# Substitutions in a minibinder against pyridoxamine 5'-phosphate oxidase

The target is pyridoxamine 5'-phosphate oxidase from Salinigranum.

Target sequence: MSSDDLAEARGTRMTDEAIDDFLSEQGFGALALSDGGRSYAVPVSFGYDAERERCYLSLVRFGDDSEKLRFAETTTSAALCCFSVASRFEWRSVVVRGPLEPVPEDERDHAESVMDDNAWFPSLFPPTEPITAVERVALAMEEVSGRRSG

Starting design, a 90-residue minibinder: HSRNSLVNDDGSLDKERFLQFVHFIAMDYAIDKGLDDDQYDSLMEAVAKVEDKIDDLKDEKEGLKAWAEFARERGFDPLADFLELELAAL

Predicted complex (target, then binder):
């Protein structure tokens, strides 16, 4: 491996524009949650809204005892990890950190539109669906970092 | 047409997207319930039944109905309940 190959393998910091493009295209990642002592991670589909600096998520409730929702309630700062790896010389990785907040009623239609536009899977229910099936939350983007190959 | 929709522009089922959805939801459920190896294998058998039937499923309603039925047959009631709620919302 040449010295140029090693430098490319270490990667560079992504621009804000590159991060916007990646989050708009990807639409899925791993959501990391915590109860203060334990970590929990779940794959999620998300819709990215650059203007409001949020990622909208739908957390599916599986019955009365849904572990992901218990962790979502206790997490003070969640992390969304999005990455794409074609090879060790062709990859992108973005981490978004911030609190999970409920989506306000007057923002529900907007969140649905964002999910339909760029989430990996669109919203599964209309805006008036029962809360028991899906929890709609927003990840406020307090910290965003990205690195890429080259 | 939404680029991430489970249906094609003509309303027919996007088979590749639907199977991706089936696998995504199965993974979410397995993690949420902490399934052991035997339970996970049984869940993946239900997924395989959807895969075997995919060419016979004409639209999103038929897809969700089949997925819910196969999940229910193997005792994954909370998963089937979710899928039936999704089906009822269409």
């Amino acid at each position: 491996m040449s010295s140029d190959d090693l430098a490319e393998a270490r990667g560079t910091r992504m621009t804000d524009e590159a991060i916007d493009d990646f989050l708009s295209e990807q639409g899925f990642g791993a959501l990391a949650l915590s109860d203060g002592g334990r970590s929990y991670a779940v794959p999620v589909s998300f819709g990215y809204d650059a203007e409001r600096e949020r990622c909208y998520l739908s957390l599916v409730r599986f019955g009365d005892d849904s572990e992901k929702l218990r962790f979502a309630e206790t997490t003070t700062s969640a992390a969304l990890c999005c990455f794409s790896v074609a090879s060790r010389f062709e990859w992108r990785s973005v981490v978004v950190r911030g609190p999970l907040e409920p989506v306000p009623e007057d923002e529900r239609d907007h969140a649905e539109s964002v999910m339909d536009d760029n989430a990996w899977f669109p919203s599964l229910f209309p805006p008036t669906e029962p809360i028991t099936a899906v929890e709609r939350v927003a990840l406020a983007m307090e910290e965003v970092s990205g690195r890429r190959s080259g | 047409h939404s680029r991430n929709s489970l249906v094609n522009d003509d309303g027919s089922l996007d088979k590749e997207r639907f199977l991706q959805f089936v696998h995504f939801i199965a993974m979410d459920y397995a993690i949420d319930k902490g399934l052991d190896d035997d339970q996970y294998d049984s869940l993946m058998e239900a997924v395989a039944k959807v895969e075997d039937k995919i060419d016979d499923l004409k639209d999103e309603k038929e897809g969700l109905k089949a997925w819910a039925e196969f999940a229910r047959e193997r005792g994954f009631d909370p998963l089937a309940d979710f899928l039936e709620l999704e089906l009822a919302a269409l």

The binder's helix 1 lies across the target strand carrying Y40 and P43, reaching the F121 loop at one end and the F62 loop and K68 at the other. Helix 4 lies alongside, against target V60, F62, L124 and F125, and the binder's N-terminal loop approaches target D116 and F121.

All structures and binding effects here are model predictions, and experiments might show otherwise. Each mutant is made from, and compared with, the incumbent, the best design up to that point. Substitutions always refer to the binder.

## Helix 1 and the target surface around F62

What F24M with D32K produces is much weaker predicted binding. In the starting design, binder F24 rests against target P43, V44, W120 and F121. Binder D32 forms a salt bridge with target K68 and hydrogen bonds to S66 and the backbone of E67 and K68. The mutant cannot be placed reliably, but a lysine facing K68 would plausibly turn attraction into repulsion.

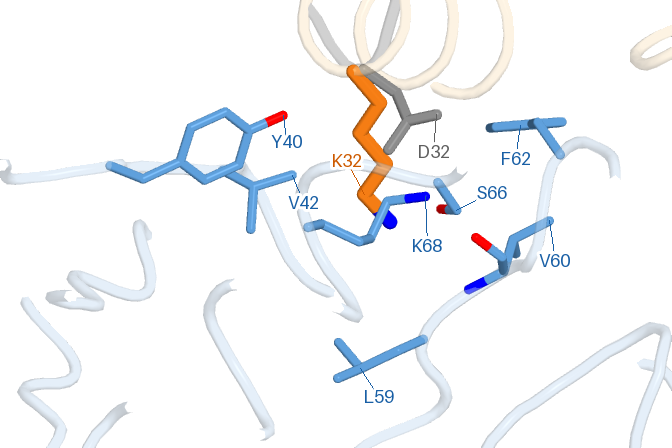
D32K, laid onto the earlier design's pose, near target F62, S66 and K68, with the old side chain gray, the new one orange and target residues blue. These views use one predicted model apiece and draw its polar contacts as dashes; only those that persist from model to model count as bonds in the text.

The D32G/L79D variant, set against the incumbent, is predicted to be a far weaker binder. Glycine removes the carboxylate at 32 and tends to destabilize helices, while L79D puts a charge in helix 4 where leucine grazed target F62. The pose is again uncertain, and either change could be responsible.

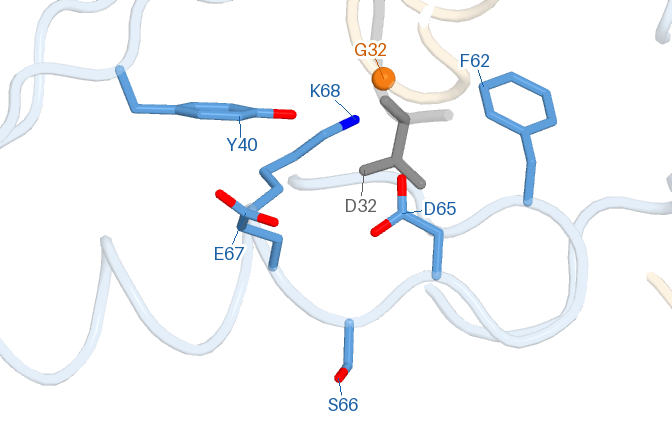
D32G beside target S66, E67 and K68.

What K33E with L85V does to modelled binding is weaken it sharply. Binder K33 lay against target F62 and hydrogen-bonded to the backbone of F62 and D65. Glutamate cannot donate those bonds and only skims F62 and G63, with the nearby acidic D65 perhaps repelling it. In helix 4, the shorter V85 exchanges target F125 for I131.

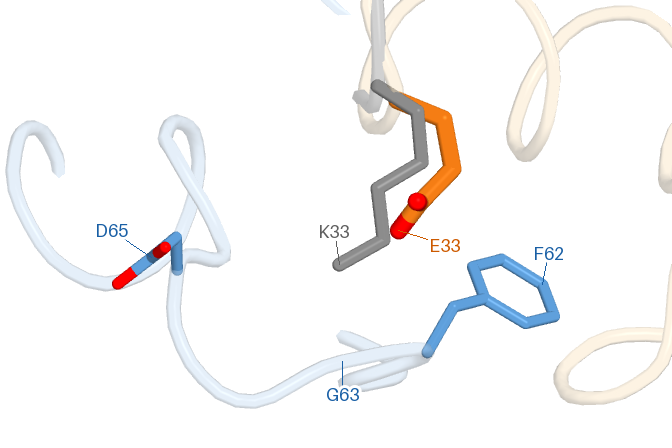
K33E beside target F62, G63 and D65.

In mutant D32Q/P78Y, predicted binding is greatly diminished. Glutamine is polar but lacks the charge that paired with target K68, and tyrosine is much bulkier than the proline touching target F62 from helix 4. With no dependable pose, these remain only possible causes.

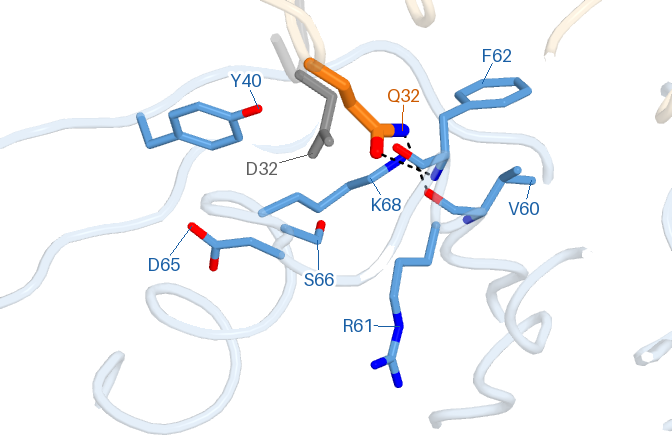
D32Q among target F62, S66 and K68.

D32Y with E86M produces much weaker computed binding. Binder Y32 leans on target F62 and D65 but makes none of the aspartate's polar bonds, and binder I31 loses its backbone hydrogen bond to target Y40. In helix 4, M86 keeps target L124 and lets go of F125. An aromatic ring appears a poor match for the polar site around K68.

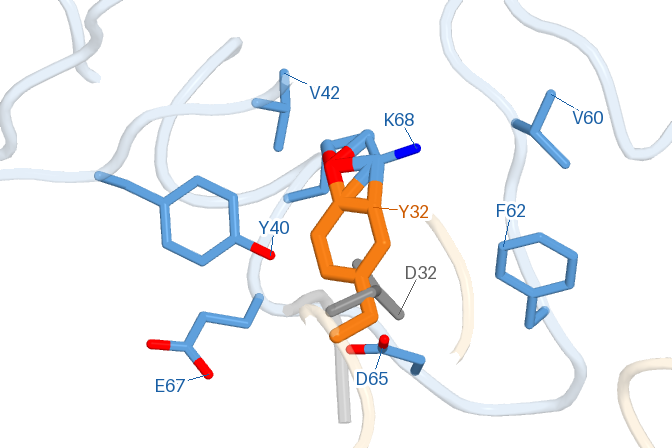
D32Y with target F62, D65 and K68.

Against the incumbent, the D28I/A89M variant is expected to bind far more weakly. Isoleucine adds nonpolar contact with target V42 and P43 but gives up binder D28's salt bridge to K68. One helical turn away, binder D32 loses its bonds to the backbone of target E67 and K68. M89 reaches target P126 and E129, yet the added contacts apparently do not make up for the polar losses.

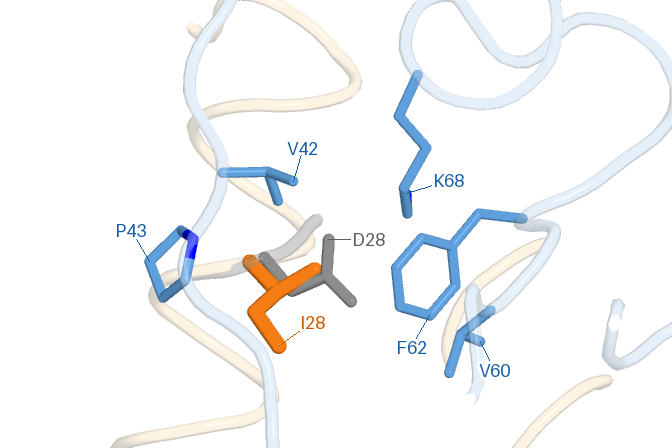
D28I among target V42, P43, F62 and K68.

The effect of F24W with D32E is to weaken predicted binding. Binder W24 keeps the phenylalanine's partners and adds target F28. E32 still hydrogen-bonds to target S66, but the K68 salt bridge and the bonds to the E67 and K68 backbone disappear. Since the charge is unchanged, the site probably depends on aspartate's shorter reach as well.

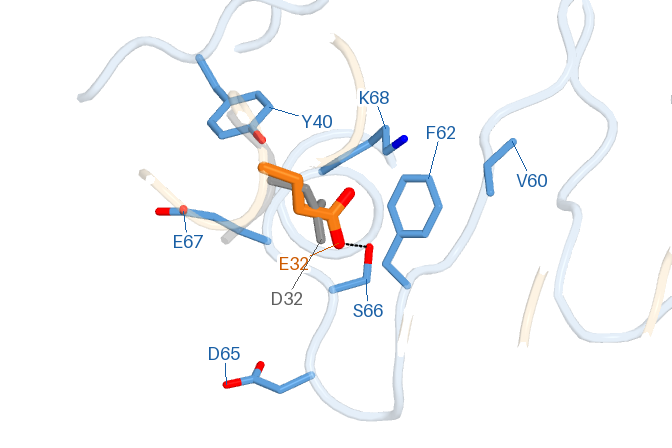
D32E beside target S66, E67 and K68.

## The F121 loop and neighbouring patches

For mutant F24L/K33E, modelled binding is severely diminished. Binder L24 touches target F28, P43 and F121 but no longer V44 or W120, and binder R17 comes away from W120 and F121. E33 again lacks the lysine's backbone bonds. Both ends of helix 1 thus lose contacts, and the blame cannot be divided.

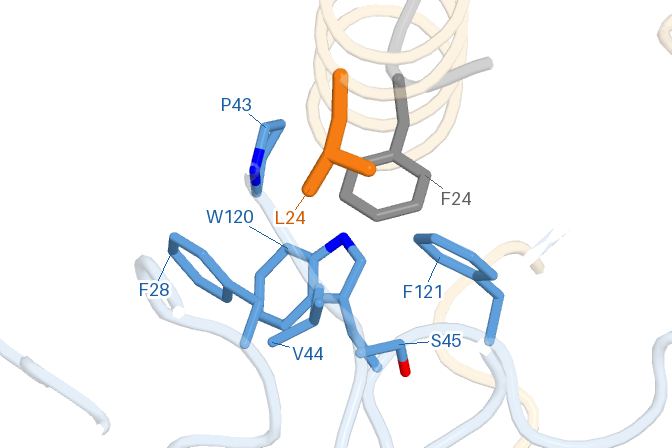
F24L among target F28, P43, V44, W120 and F121.

What F21W with E86Q produces is tighter predicted binding, and this mutant becomes the incumbent. Binder W21 meets the same target residues as before, F121 and L124, and its larger ring may cover them more fully. The neutral Q86 only brushes L124. Binder N4 also gains a hydrogen bond to the backbone of target M115 and contact with D116 and F121. Neither substitution can be credited alone.

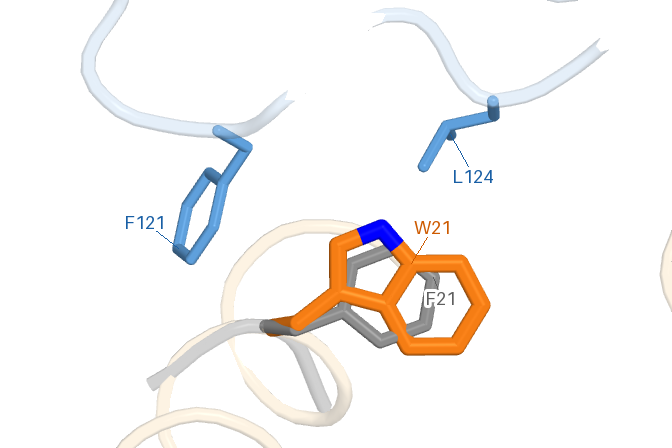
F21W against target F121 and L124.

The N4S/Y29Q variant is a weaker binder than the new incumbent in the prediction. Binder N4 hydrogen-bonded to the backbone of target M115 and A119, whereas serine bonds to that of D116, perhaps being too short to span the same gap. Q29 still touches target F62, but without the tyrosine's aromatic face.

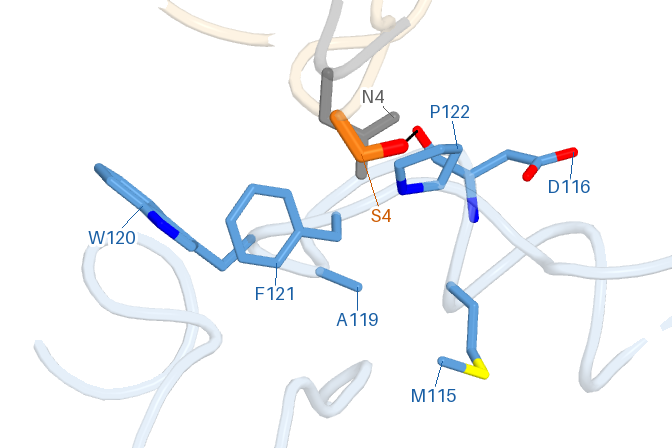
N4S near target M115, D116, A119 and F121.

I31L with A89E leaves computed binding about as it is, and the incumbent stays. Binder L31 retains the backbone hydrogen bond to target Y40 while its side chain shifts from Y40 and P43 to V42. E89 keeps target P126 and adds P127. The strand seems to accept either aliphatic isomer, and position 89 seems to tolerate a charge.

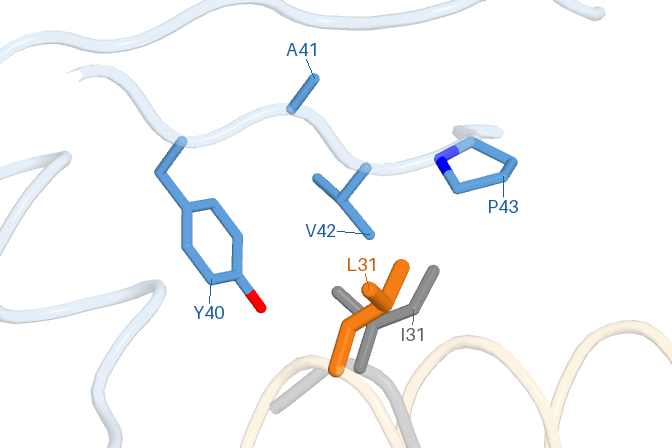
I31L along target Y40, V42 and P43.

In mutant F82I/L85Y, predicted binding is essentially preserved, and neither substitution is carried forward. Binder I82 maintains contact with target V60 and F62 and adds A133. Y85 settles against target F125 and A133, where the leucine only grazed A133. This face of helix 4 may need hydrophobic coverage more than any exact shape, though the two changes could also offset each other.

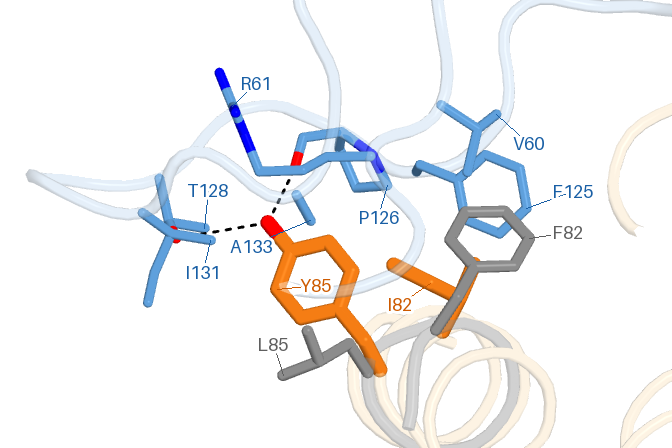
F82I and L85Y near target V60, F125 and A133.

## The F62 loop and the flanks of helix 1

D28Y with Q86W produces much weaker modelled binding. Binder Y28 touches target V42, V60, F62 and K68 and hydrogen-bonds to the V60 backbone, but the salt bridge is gone. Binder F24 loses target P43 and V44, and I31 its bond to Y40, suggesting that the bulky ring displaces helix 1. W86 rests on target L124.

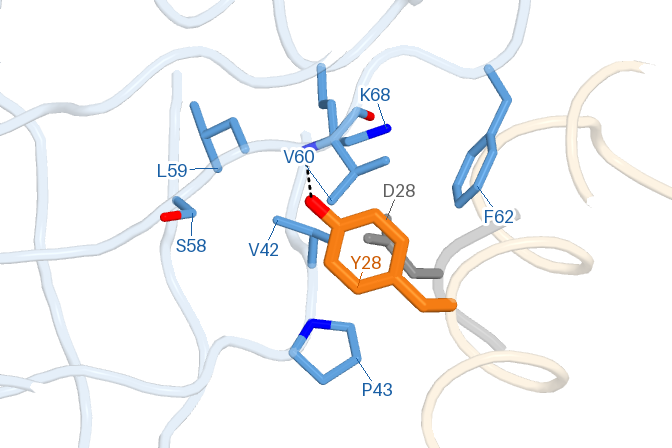
D28Y among target V42, V60, F62 and K68.

Compared with the incumbent, the K33H/L79W variant is predicted to bind more weakly. Histidine keeps the hydrogen bond to the backbone of target F62 but not that to D65, plausibly because it is shorter than lysine. Binder W79 makes fuller contact with F62 than leucine did, while the distant binder N4 slips off target D116 and F121.

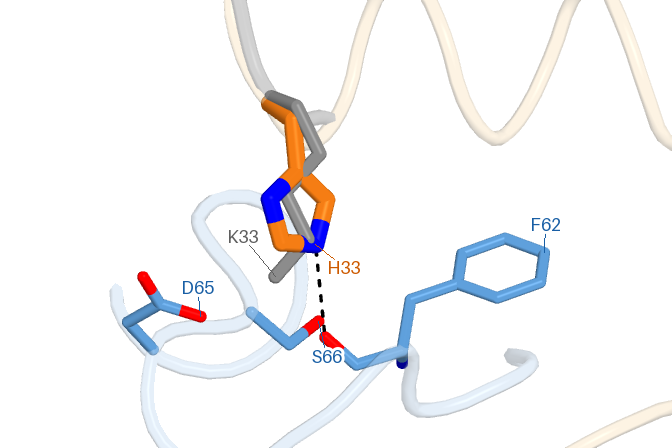
K33H beside target F62, D65 and S66.

What D14K with M27A does to predicted binding is strengthen it, making this mutant the incumbent. Position 14, in a binder loop, has no lasting target contact before or after, and alanine gives up M27's contact with target P43. Binder L6, I31 and D32 gain contact with target F121, V42 and K68, respectively, while I31 loses its bond to Y40. The contacts do not clearly explain the gain. A smaller residue at 27 may let helix 1 settle, or the added positive charge may suit this acidic target.

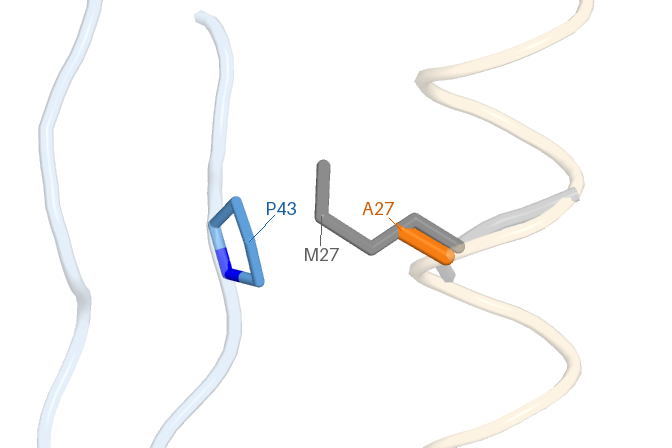
M27A beside target P43.

For mutant W21F/L79F, computed binding is greatly diminished. Restoring phenylalanine at 21 keeps target F121 but loses L124, and binder N4 loses its bonds to the backbone of target M115 and D116. This fits the idea that tryptophan helps seat the N-terminal loop. However, F79 adds a ring against target F62 at the same time, so the reversion is not tested alone.

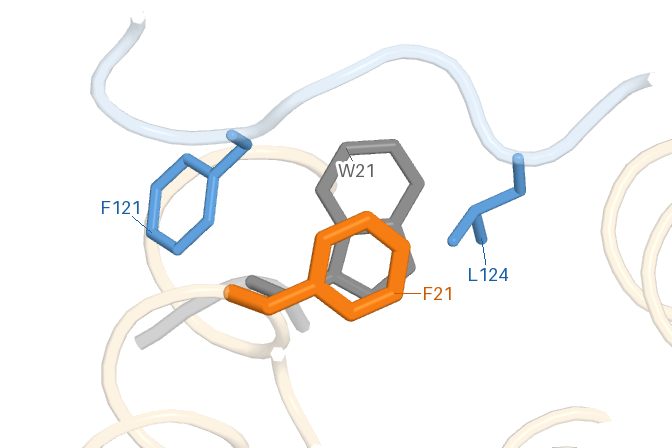
W21F against target F121 and L124.

Y29Q with P78G produces far weaker predicted binding. Both positions flank target F62, where Q29 keeps contact but G78 makes only a glancing approach to F62 and G63. Removing an aromatic ring and a rigid proline together may leave F62 poorly enclosed and helix 4 more flexible.

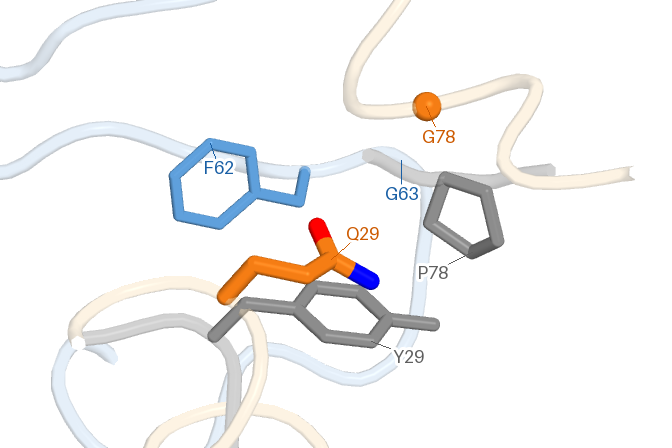
P78G and Y29Q around target F62 and G63.

The D32F/Q86M variant, set against the incumbent, is a much weaker binder in the model. Like tyrosine earlier, F32 lies against target F62 and D65 and forfeits the hydrogen bonds and the K68 salt bridge. Binder M86 retains the glutamine's contacts with target L124 and F125, which points to position 32 as the likelier cause.

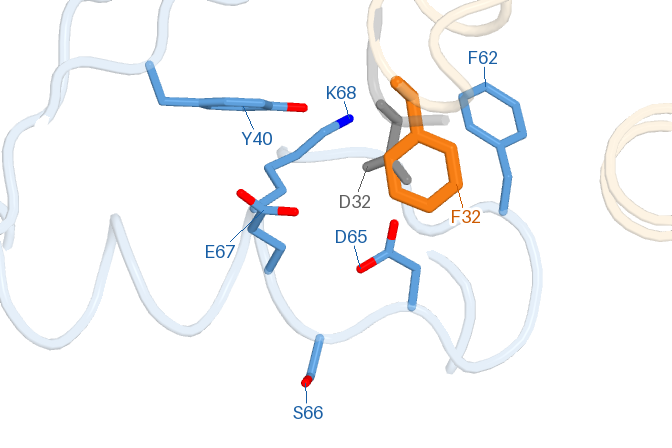
D32F with target F62, D65, S66 and K68.

## The complete interface

The best design overall is the D14K/M27A mutant, which also carries F21W and E86Q. It is predicted to bind far better than the starting design, and its interface is modelled with confidence.

Final sequence: HSRNSLVNDDGSLKKERFLQWVHFIAADYAIDKGLDDDQYDSLMEAVAKVEDKIDDLKDEKEGLKAWAEFARERGFDPLADFLELQLAAL

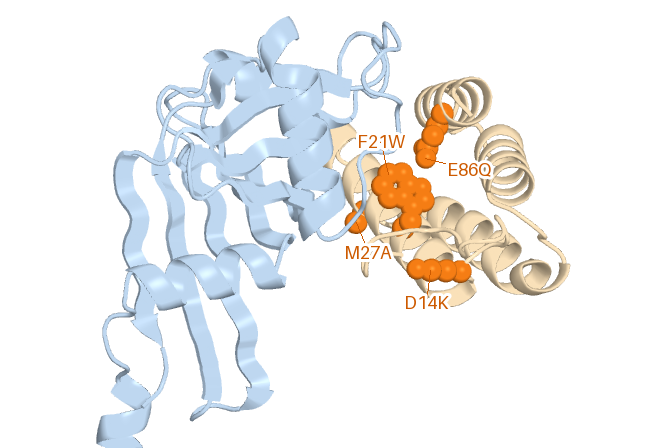
The whole final complex, with the target pale blue, the binder pale orange and side chains that differ from the start as orange spheres.

Because substitutions came in pairs, preferences at single positions are inferences. The predictions most consistently favor a short acidic side chain at binder position 32, where aspartate engages target S66, E67 and K68. Every mutant that replaces it fares worse, including the one with glutamate. They also favor D28 as another partner for target K68, and a long, positive hydrogen-bond donor, K33, at the backbone of the F62 loop.

On the nonpolar side, the predictions favor W21 against target F121 and L124, F24 over P43 and V44, and Y29 and P78 around F62, with N4 bonding to the backbone near M115. Position 27 can be small and position 31 either isoleucine or leucine. Positions 82 and 85 accept other hydrophobic shapes, and the best design has lysine at 14 and glutamine at 86.

The changes to avoid, according to these predictions, are trading the acids at 28 and 32 for hydrophobic bulk, placing an acid at 33, and stripping the rings from around target F62. Aromatic residues at 79 add contact with F62 but appear only in mutants predicted to bind more weakly.